Designing a nanobody against a Pseudomonadaceae adenylate cyclase

The surface that the binder covers on this target is built mostly from helices, with a little loop between them. It mixes hydrophobic side chains with arginine and lysine, whose long carbon stems end in positive charges, and with glycines that leave the backbone exposed. The target is an adenylate cyclase from Pseudomonadaceae, and the chain used here may be just one domain of it.

Target sequence: MQNAVEIQLQLPKPVAEALLTSLREELRQGLQLHWYDDRYRTVPAGLRSGRILTDYPALAGHKRTIGALQAALTAAQ

The binder is a nanobody, a single antibody domain whose framework carries three variable loops, CDR1, CDR2 and CDR3.

Starting binder sequence: QVQLVESGGGMVQPGGSLRLSCAASGFTDDFDFMSWVRRAPGKGPEWVSTIIDFIDLTYYADSVKGRFTISRDNAKNTLYLQMNSLKPEDTALYYCARVTLDDDSLSQEVHWGQGTQVTVSS

In silico complex, binder last:
Amino acid sequence: MQNAVEIQLQLPKPVAEALLTSLREELRQGLQLHWYDDRYRTVPAGLRSGRILTDYPALAGHKRTIGALQAALTAAQ
Amino acid sequence: QVQLVESGGGMVQPGGSLRLSCAASGFTDDFDFMSWVRRAPGKGPEWVSTIIDFIDLTYYADSVKGRFTISRDNAKNTLYLQMNSLKPEDTALYYCARVTLDDDSLSQEVHWGQGTQVTVSS
Repeated sequence: MQNAVEIQLQLPKPVAEALLTSLREELRQGLQLHWYDDRYRTVPAGLRSGRILTDYPALAGHKRTIGALQAALTAAQ
Repeated sequence: QVQLVESGGGMVQPGGSLRLSCAASGFTDDFDFMSWVRRAPGKGPEWVSTIIDFIDLTYYADSVKGRFTISRDNAKNTLYLQMNSLKPEDTALYYCARVTLDDDSLSQEVHWGQGTQVTVSS
């Protein structure tokens, strides 16, 4: 809650869908890039993605934004 | 109230196949990670496979790669583990697990099922 930034946007549906697709691909690539790093090899694999997101705030931001976009698109039909 | 219920275990001969299911209820977040973890007699837990379905990522332990396939049916909120070419060393109690990532990143919450027994013997 501390230092949180609130953002409100209206996007055309096709733009929101394209952004969602792009963010998913970037998150996929980010997780794959780090998955076998020496830093994470000793982390149980079931917890490894959470550890990567903790270390790379931009990837955590992708995950959060993906969730929000998916929820908004579902609500819009 | 979250629930994970495994099924599909049983006894099978080496080389056989089984499909495990894990029915999930009470979870509202589509971006959590789901895994299969197994515990063989007298051994600690061993991670088997993880799926991050919303970005089409799957990961497998080396010992099962090529033989096991993890998948999820989002319409049924059910996790599957297809196990082929089973070996005696695959004998274990298999748990499904869901890892919820908190926004504050201070905690990962893991929810477990009660497990389903797989026994591979000649």

Residues are numbered sequentially along each chain, with no antibody numbering scheme. Every structure and every verdict on binding here comes from prediction, not measurement. Each trial mutates the best design so far, called the template, and is judged against it. The starting design is the first template, and it has no reliably predicted position on the target.

Trial 1 combines Ile52His in CDR2 with Asp103Asn in CDR3, and the pair is predicted to be harmful. A hydrophobic side chain becomes a polar ring, and a carboxylate becomes a neutral amide. Neither design docks reliably, so contacts cannot explain the result. The template stays.

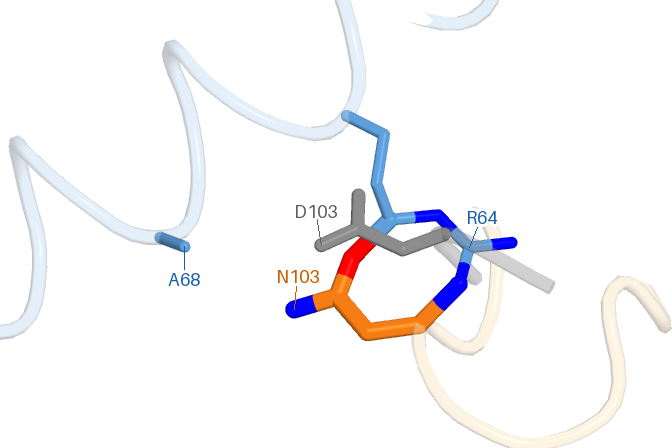
Binder mutation Asp103Asn, with the old binder laid onto the new pose, shows the old side chain in gray, the new one in orange and target Arg64 and Ala68 in blue. Each close-up shows one of several predicted models, with close polar atoms joined by dashes; the text counts only contacts that most of the models share.

Trial 2 makes Phe54Leu and Ile55Asp, neighbors in CDR2, and is predicted to be harmful. The loop gives up an aromatic ring and trades a hydrophobic side chain for a charge. Lost nonpolar surface may be the cost, but there is no dependable pose to confirm this.

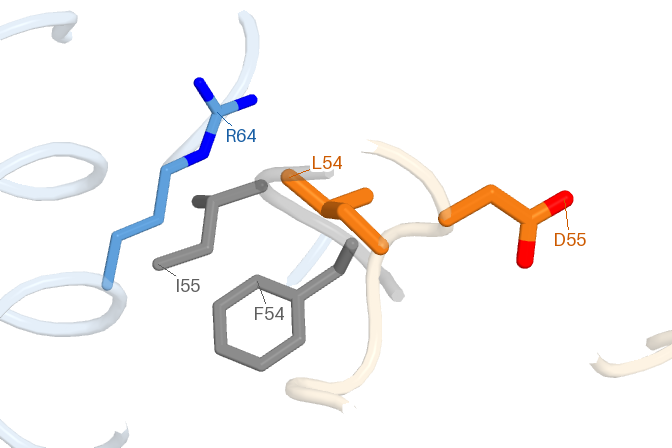
Ile55Asp and Phe54Leu appear with target Arg64, the old binder laid onto the new pose.

In trial 3, Asp56Gly in CDR2 and Ser105Arg in CDR3 are together predicted to be harmful. Both make the binder more positive, and glycine also loosens the backbone. The placement remains uncertain, and neither mutation can be blamed individually.

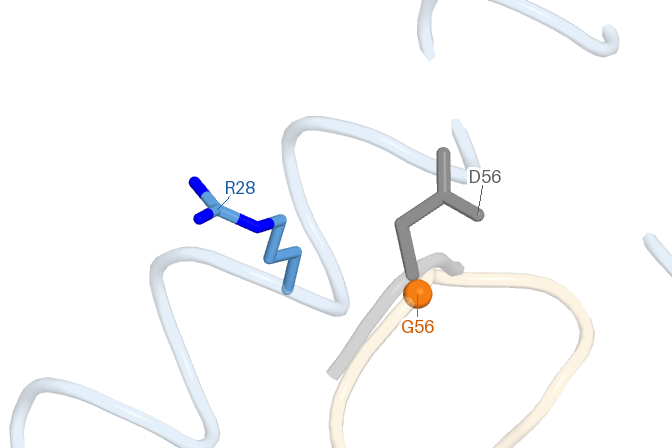
Asp56Gly is shown with target Arg28.

Trial 4 tests Phe33Tyr alone in CDR1, and it is predicted to be harmful. Tyrosine adds only a hydroxyl to the ring, but a hydroxyl needs room and either water or a hydrogen-bonding partner. The model is too uncertain to show whether it lacks these here.

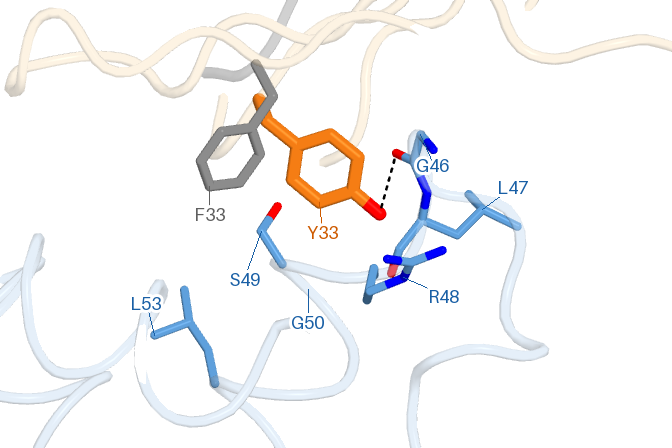
Phe33Tyr is shown with the target stretch from Gly46 to Gly50, along with Leu53.

Trial 5 brings together Asp56Gly, Ser105Arg and Leu106Thr, a set predicted to be harmful. It repeats trial 3 while also exchanging a CDR3 leucine for a smaller, more polar residue. That addition neither rescues the pair nor produces a trustworthy pose.

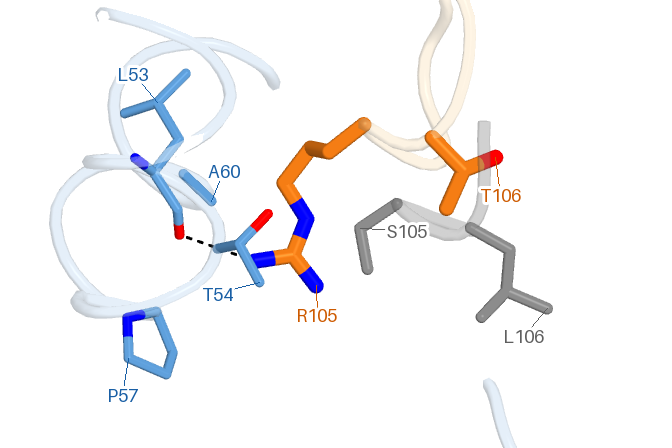
Ser105Arg and Leu106Thr appear with target Leu53, Thr54, Pro57 and Ala60.

For trial 6, the single mutation Ile52Val is predicted to be harmful. Valine keeps the branched, hydrophobic character of isoleucine but is one carbon smaller. Since histidine was also part of a losing variant, position 52 may prefer a full-sized aliphatic side chain, although no reliable contacts yet support the idea.

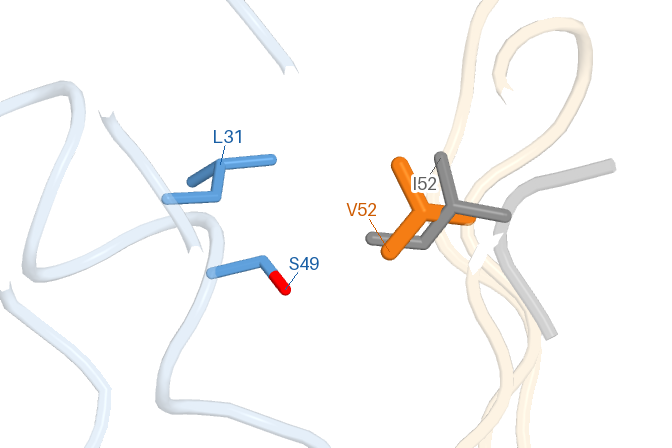
Ile52Val is shown with target Leu31 and Ser49.

Trial 7 introduces Asp56Gln and Leu57Tyr in CDR2 and Val99Glu in CDR3. The combination is predicted to be harmful. One loop loses a charge and gains a ring, while the other acquires a charge in place of a small hydrophobic group. With the binder still unsettled on the target, the cause is unclear.

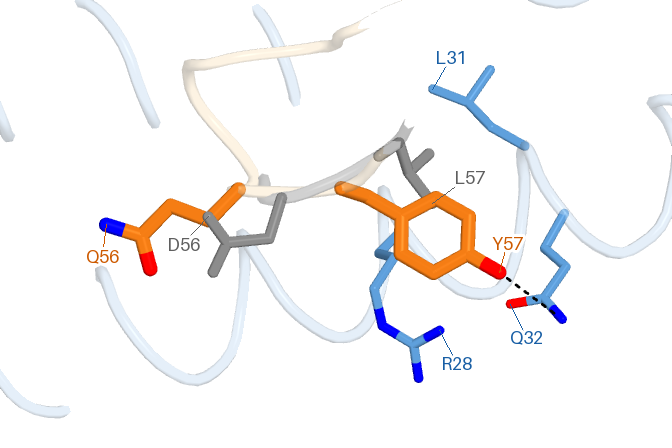
Leu57Tyr and Asp56Gln appear with target Arg28, Leu31 and Gln32.

In trial 8, the CDR2 mutations Ile55Gln and Tyr59Thr are predicted to be harmful as a pair. Each reduces the nonpolar surface available for packing, which is a possible explanation, though the docking is again too doubtful to check it.

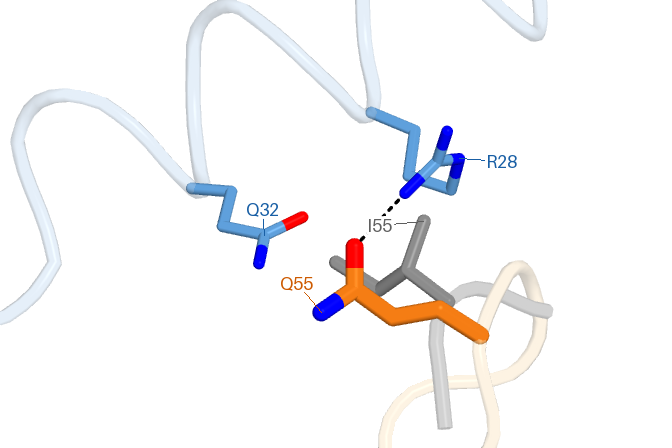
Ile55Gln is shown with target Arg28 and Gln32, the old binder laid onto the new pose.

Trial 9 makes Ile55Glu by itself, and this is predicted to be harmful. There are still no dependable contacts to read. However, aspartate, glutamine and glutamate at position 55 have all appeared in losing variants, glutamate with no other mutation to share the blame. We can infer a preference for a nonpolar side chain here. The starting design remains the template.

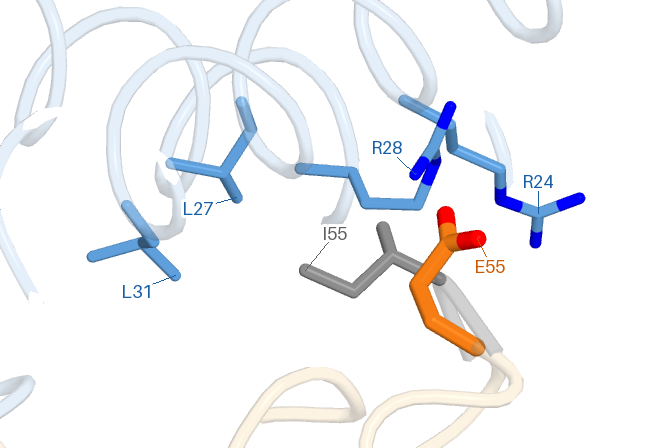
Ile55Glu is shown with target Arg24, Leu27, Arg28 and Leu31.

Trial 10 pairs Ile55Val in CDR2 with Leu101Phe in CDR3, and the pair is predicted to be helpful. The binder now takes a well-defined position. Its Val55 rests against target Leu27 and Arg28 and makes a backbone hydrogen bond to that arginine. Its Phe101 lies across target Gly50, Leu53, Thr54, Ala60 and Lys63.

Valine keeps position 55 nonpolar while trimming its bulk. A flat phenyl ring plausibly suits the other patch, where glycine and alanine leave room beside a leucine. The mutations arrive together, so this trial cannot divide the credit. Both pass into the new template.

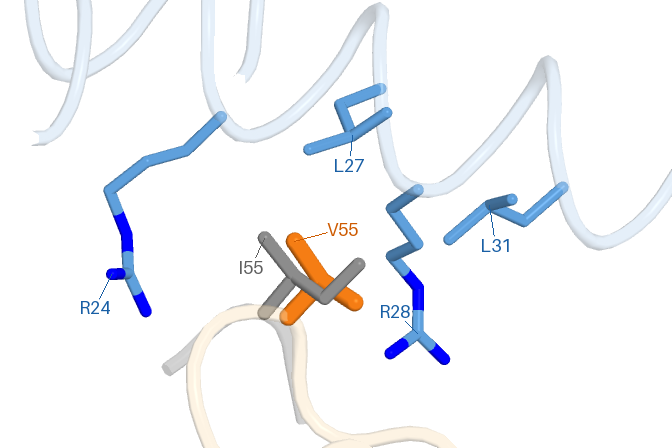
Ile55Val is shown with target Arg24, Leu27, Arg28 and Leu31.

Trial 11 alters CDR2 with Phe54Tyr, Leu57Asp and Tyr59Ser, which together are predicted to be severely harmful. In the template, binder Phe54 touches target Leu27 and hydrogen-bonds through its backbone to Arg24. Binder Leu57 sits against target Arg28, Leu31 and Gln32, and binder Tyr59 leans on target Trp35. The variant has no reliable pose at all.

These replacements probably strip too much hydrophobic surface from the face that meets this helix. Notice that placing an aspartate where a leucine touched an arginine does not save the design. The stem of an arginine can be a packing surface in its own right. The template is kept.

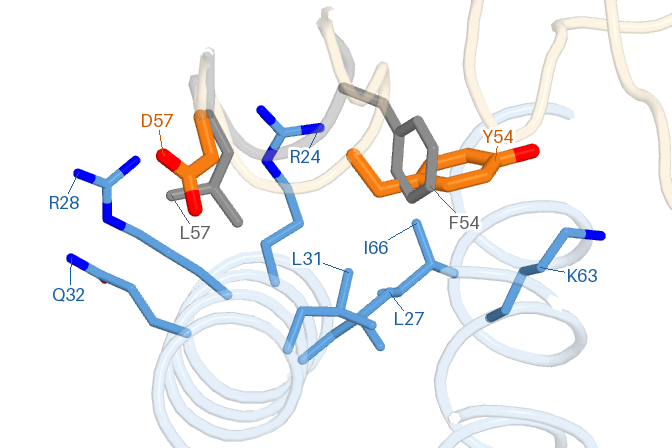
Phe54Tyr and Leu57Asp, with the variant laid onto the earlier design's pose, appear with target residues including Arg24, Leu27, Arg28, Leu31 and Gln32.

In trial 12, Phe101Leu and Leu106Thr in CDR3 are predicted to be harmful. Beforehand, binder Phe101 covers the patch around target Leu53, while binder Leu106 contacts target Thr54 through both packing and a backbone hydrogen bond. Afterward, the binder can no longer be placed with confidence, even though Val55 remains. This fits a useful role for the ring at 101, but the loss of Leu106 could also be responsible. Neither mutation is retained.

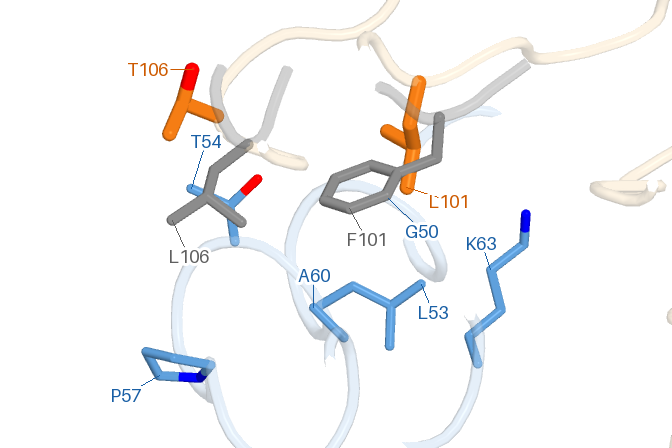
Phe101Leu and Leu106Thr appear with target Gly50, Leu53, Thr54, Pro57, Ala60 and Lys63.

Trial 13 changes each loop, with Phe31Leu in CDR1, Asp56Gly in CDR2 and Ser107Thr in CDR3. The set is predicted to be very helpful. Binder Leu31 preserves the packing that phenylalanine had with target Lys63, Ile66 and Gly67, and adds a backbone hydrogen bond to Lys63. Binder Phe33 also comes to rest on that lysine. Position 56 loses its backbone hydrogen bond to target Arg28 and now only grazes it, while position 107 just brushes target Thr54 both before and after.

There are losses elsewhere too: the backbone hydrogen bond from binder Phe54 to target Arg24, and a salt bridge between binder Asp103 and target Arg64. The contacts therefore do not fully explain so large a gain. The smaller leucine may let CDR1 settle more closely, but its effect is not isolated. Asp56Gly also featured in losing trials 3 and 5, so a group's outcome can say little about one member. All three mutations join the template.

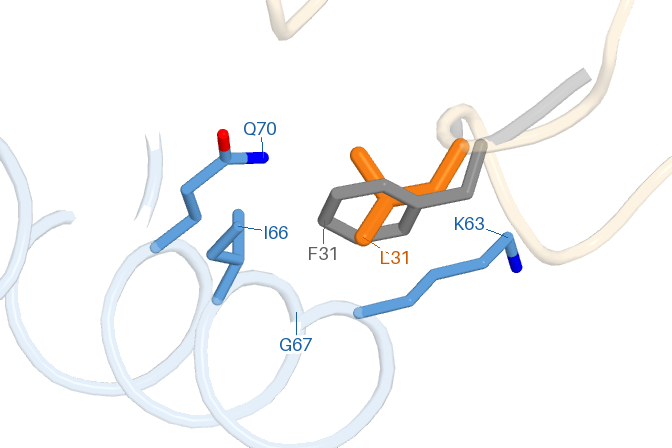
Phe31Leu is shown with target Lys63, Ile66, Gly67 and Gln70.

Trial 14 makes Ser35Pro at the end of CDR1 and is predicted to be harmful. The serine hardly reaches target Gly46, whereas proline packs against it, so the added contact does not account for the outcome. Proline restricts the backbone and lacks an amide hydrogen, which may disturb the binder's own structure. Serine stays.

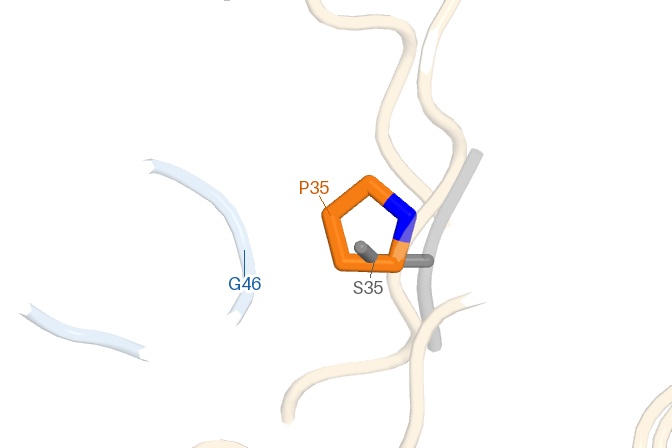
Ser35Pro is shown with target Gly46.

In trial 15, Phe33Asp in CDR1 is predicted to be helpful. The ring's packing against target Ser49, Leu53 and Lys63 gives way to a hydrogen bond from aspartate to Ser49. The rest of the interface adjusts. Binder Phe54 gains contact with target Ile66, binder Phe101 loses touch with target Thr54 and Ala60, and binder Leu106 gives up its backbone hydrogen bond to Thr54.

Here the credit belongs to a single mutation. A short polar side chain seems to suit this spot better than a ring, and a negative charge may be welcome on a surface rich in arginine and lysine. That reading also fits trial 4, where tyrosine added polarity but kept the bulk. Asp33 is carried into the template.

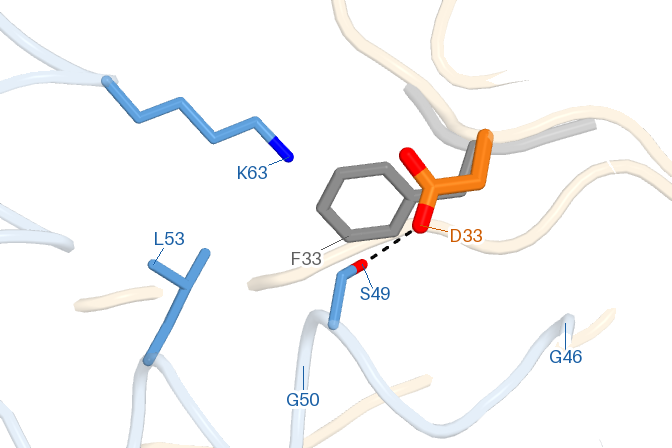
Phe33Asp is shown with target Gly46, Ser49, Gly50, Leu53 and Lys63.

Trial 16 tests Leu31Tyr in CDR1, a mutation predicted to be harmful. In the current template, binder Leu31 lies against target Lys63 and hydrogen-bonds to it through the backbone. Tyrosine loses both interactions and meets target Gly67 and Gln70 instead. The backbone hydrogen bond from binder Leu106 to target Thr54 returns, but does not make up the difference. Phenylalanine at 31 also lacked the bond to Lys63, which suggests that a ring here holds the backbone away from its partner. Leucine is retained.

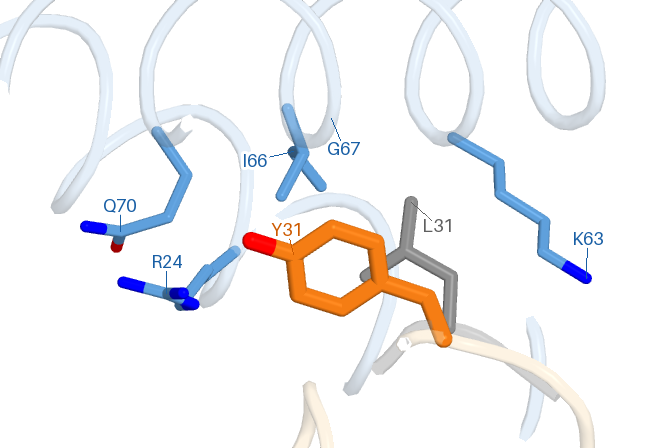
Leu31Tyr is shown with target Arg24, Lys63, Ile66, Gly67 and Gln70.

Trial 17 combines Phe101Leu with Gln108Met in CDR3 and is predicted to be harmful. Leucine at 101 still reaches target Leu53 but no longer covers Gly50. Binder Gln108 had packed against target Leu47 and Gly50 and hydrogen-bonded to the backbone of Leu47. Methionine, similar in length but without the amide, keeps only the contact with Gly50. Nearby, the binder's framework residue Trp47 exchanges target Pro44 and Gly46 for Ala45, which binder Thr50 stops touching.

The fit around the start of this target helix appears to loosen. Both returns to leucine at 101 have lost, though each came with another mutation. The template is unchanged.

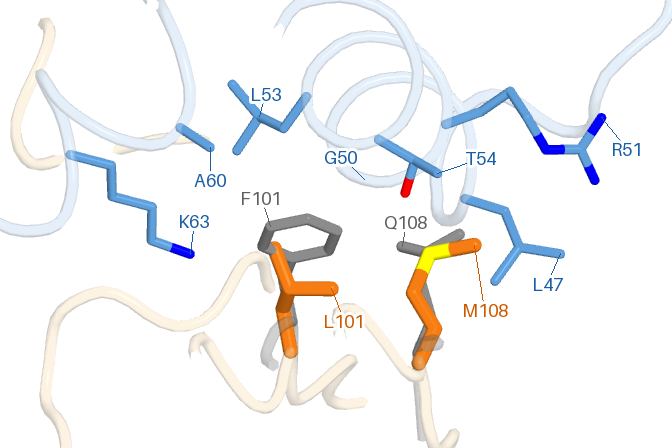
Gln108Met and Phe101Leu appear with target residues including Leu47, Gly50, Arg51 and Leu53.

Trial 18 places Thr50Trp, Gly56Tyr and Leu57Trp in CDR2, and the result is predicted to be strongly harmful. Tryptophan at 50 still touches target Ala45 and Gly46, but lacks threonine's hydrogen bond to the Gly46 backbone. Where glycine only skimmed target Arg28, binder Tyr56 packs against and hydrogen-bonds to target Arg24. Tryptophan at 57 retains target Leu31 and Gln32 while trading Arg28 for Trp35.

Elsewhere, binder Phe101 recovers its contacts with target Thr54 and Ala60, and binder Leu106 its backbone hydrogen bond to Thr54. However, binder Leu31 loses its bond to target Lys63, binder Phe54 leaves target Ile66, and binder Val55 leaves target Arg24. The bulky rings may shift the whole binder, making local contacts at the expense of a better overall fit. None of them is kept.

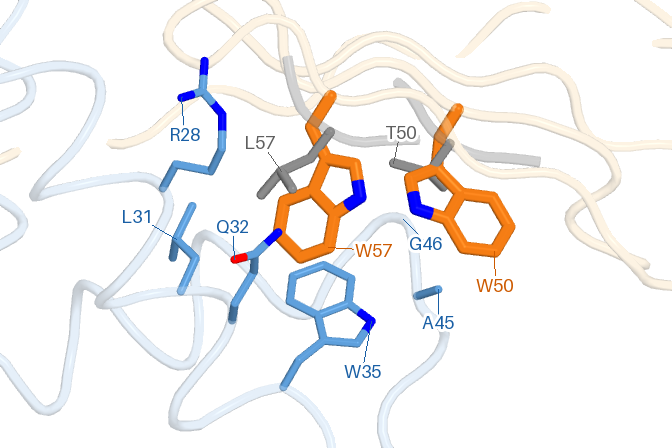
Leu57Trp and Thr50Trp appear with target Arg28, Leu31, Gln32, Trp35, Ala45 and Gly46.

In trial 19, Leu31Trp, Tyr59Met and Asp103Gln, one in each loop, are predicted to be very harmful. The template has binder Leu31 against target Lys63, binder Tyr59 against target Trp35, and binder Asp103 once more in a salt bridge with target Arg64. The variant cannot be docked with confidence. Crowding at 31, loss of the ring at 59 and loss of the charge at 103 are all plausible causes, and the trial cannot separate them. The template stands.

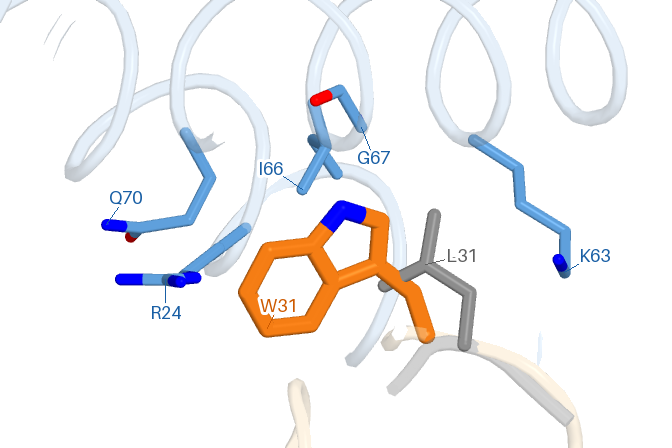
Leu31Trp is shown with target Arg24, Lys63, Ile66, Gly67 and Gln70.

The best design overall is the template produced by trial 15. It carries Phe31Leu, Phe33Asp, Ile55Val, Asp56Gly, Leu101Phe and Ser107Thr. Its interface is modelled with confidence, and its predicted binding is far better than that of the starting design.

Final binder sequence: QVQLVESGGGMVQPGGSLRLSCAASGFTDDLDDMSWVRRAPGKGPEWVSTIIDFVGLTYYADSVKGRFTISRDNAKNTLYLQMNSLKPEDTALYYCARVTFDDDSLTQEVHWGQGTQVTVSS

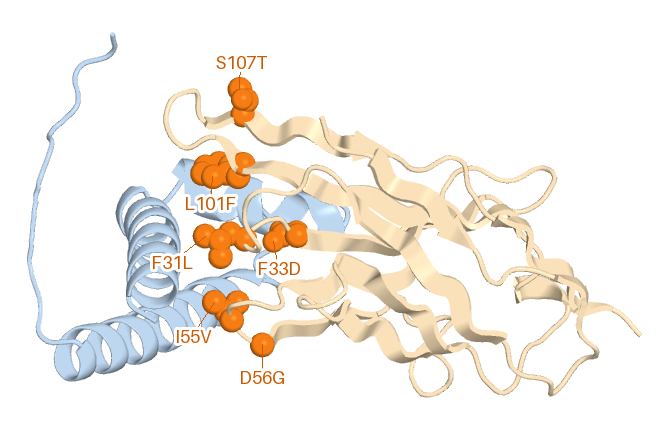
The whole final complex shows the target in pale blue and the binder in pale orange, with side chains that differ from the start as orange spheres.

For this target, the predictions favor a hydrophobic CDR2 face along the helix running from target Arg24 to Trp35. Binder Ile52 and Tyr59 meet Trp35, while binder Phe54, Val55 and Leu57 cover the helix's leucines and arginines, with Phe54 also reaching target Lys63 and Ile66. In CDR1, they favor a medium-sized aliphatic residue at 31, whose backbone can bond to target Lys63, and a short hydrogen-bond acceptor such as aspartate at 33, facing target Ser49. These CDR1 preferences have the support of single mutations, whereas most of the others rest on grouped mutations or on the modelled contacts alone.

In CDR3, the favored arrangement has an aromatic ring at 101 over target Gly50 and Leu53, an acid at 103 beside target Arg64, and a leucine at 106 against target Thr54. Binder Trp47 and Val99 supply nonpolar packing around target Leu47, while the polar side chains of binder Thr50 and Gln108 hydrogen-bond to the exposed backbone of target Gly46 and Leu47, respectively.

The predictions argue against polar or charged replacements on the hydrophobic CDR2 face, rings at 31 and 33, proline at 35, and loading 50, 56 and 57 with large aromatics at once. They favor side chains sized to let all three loops sit on the target together, even when a larger one would touch more of it locally.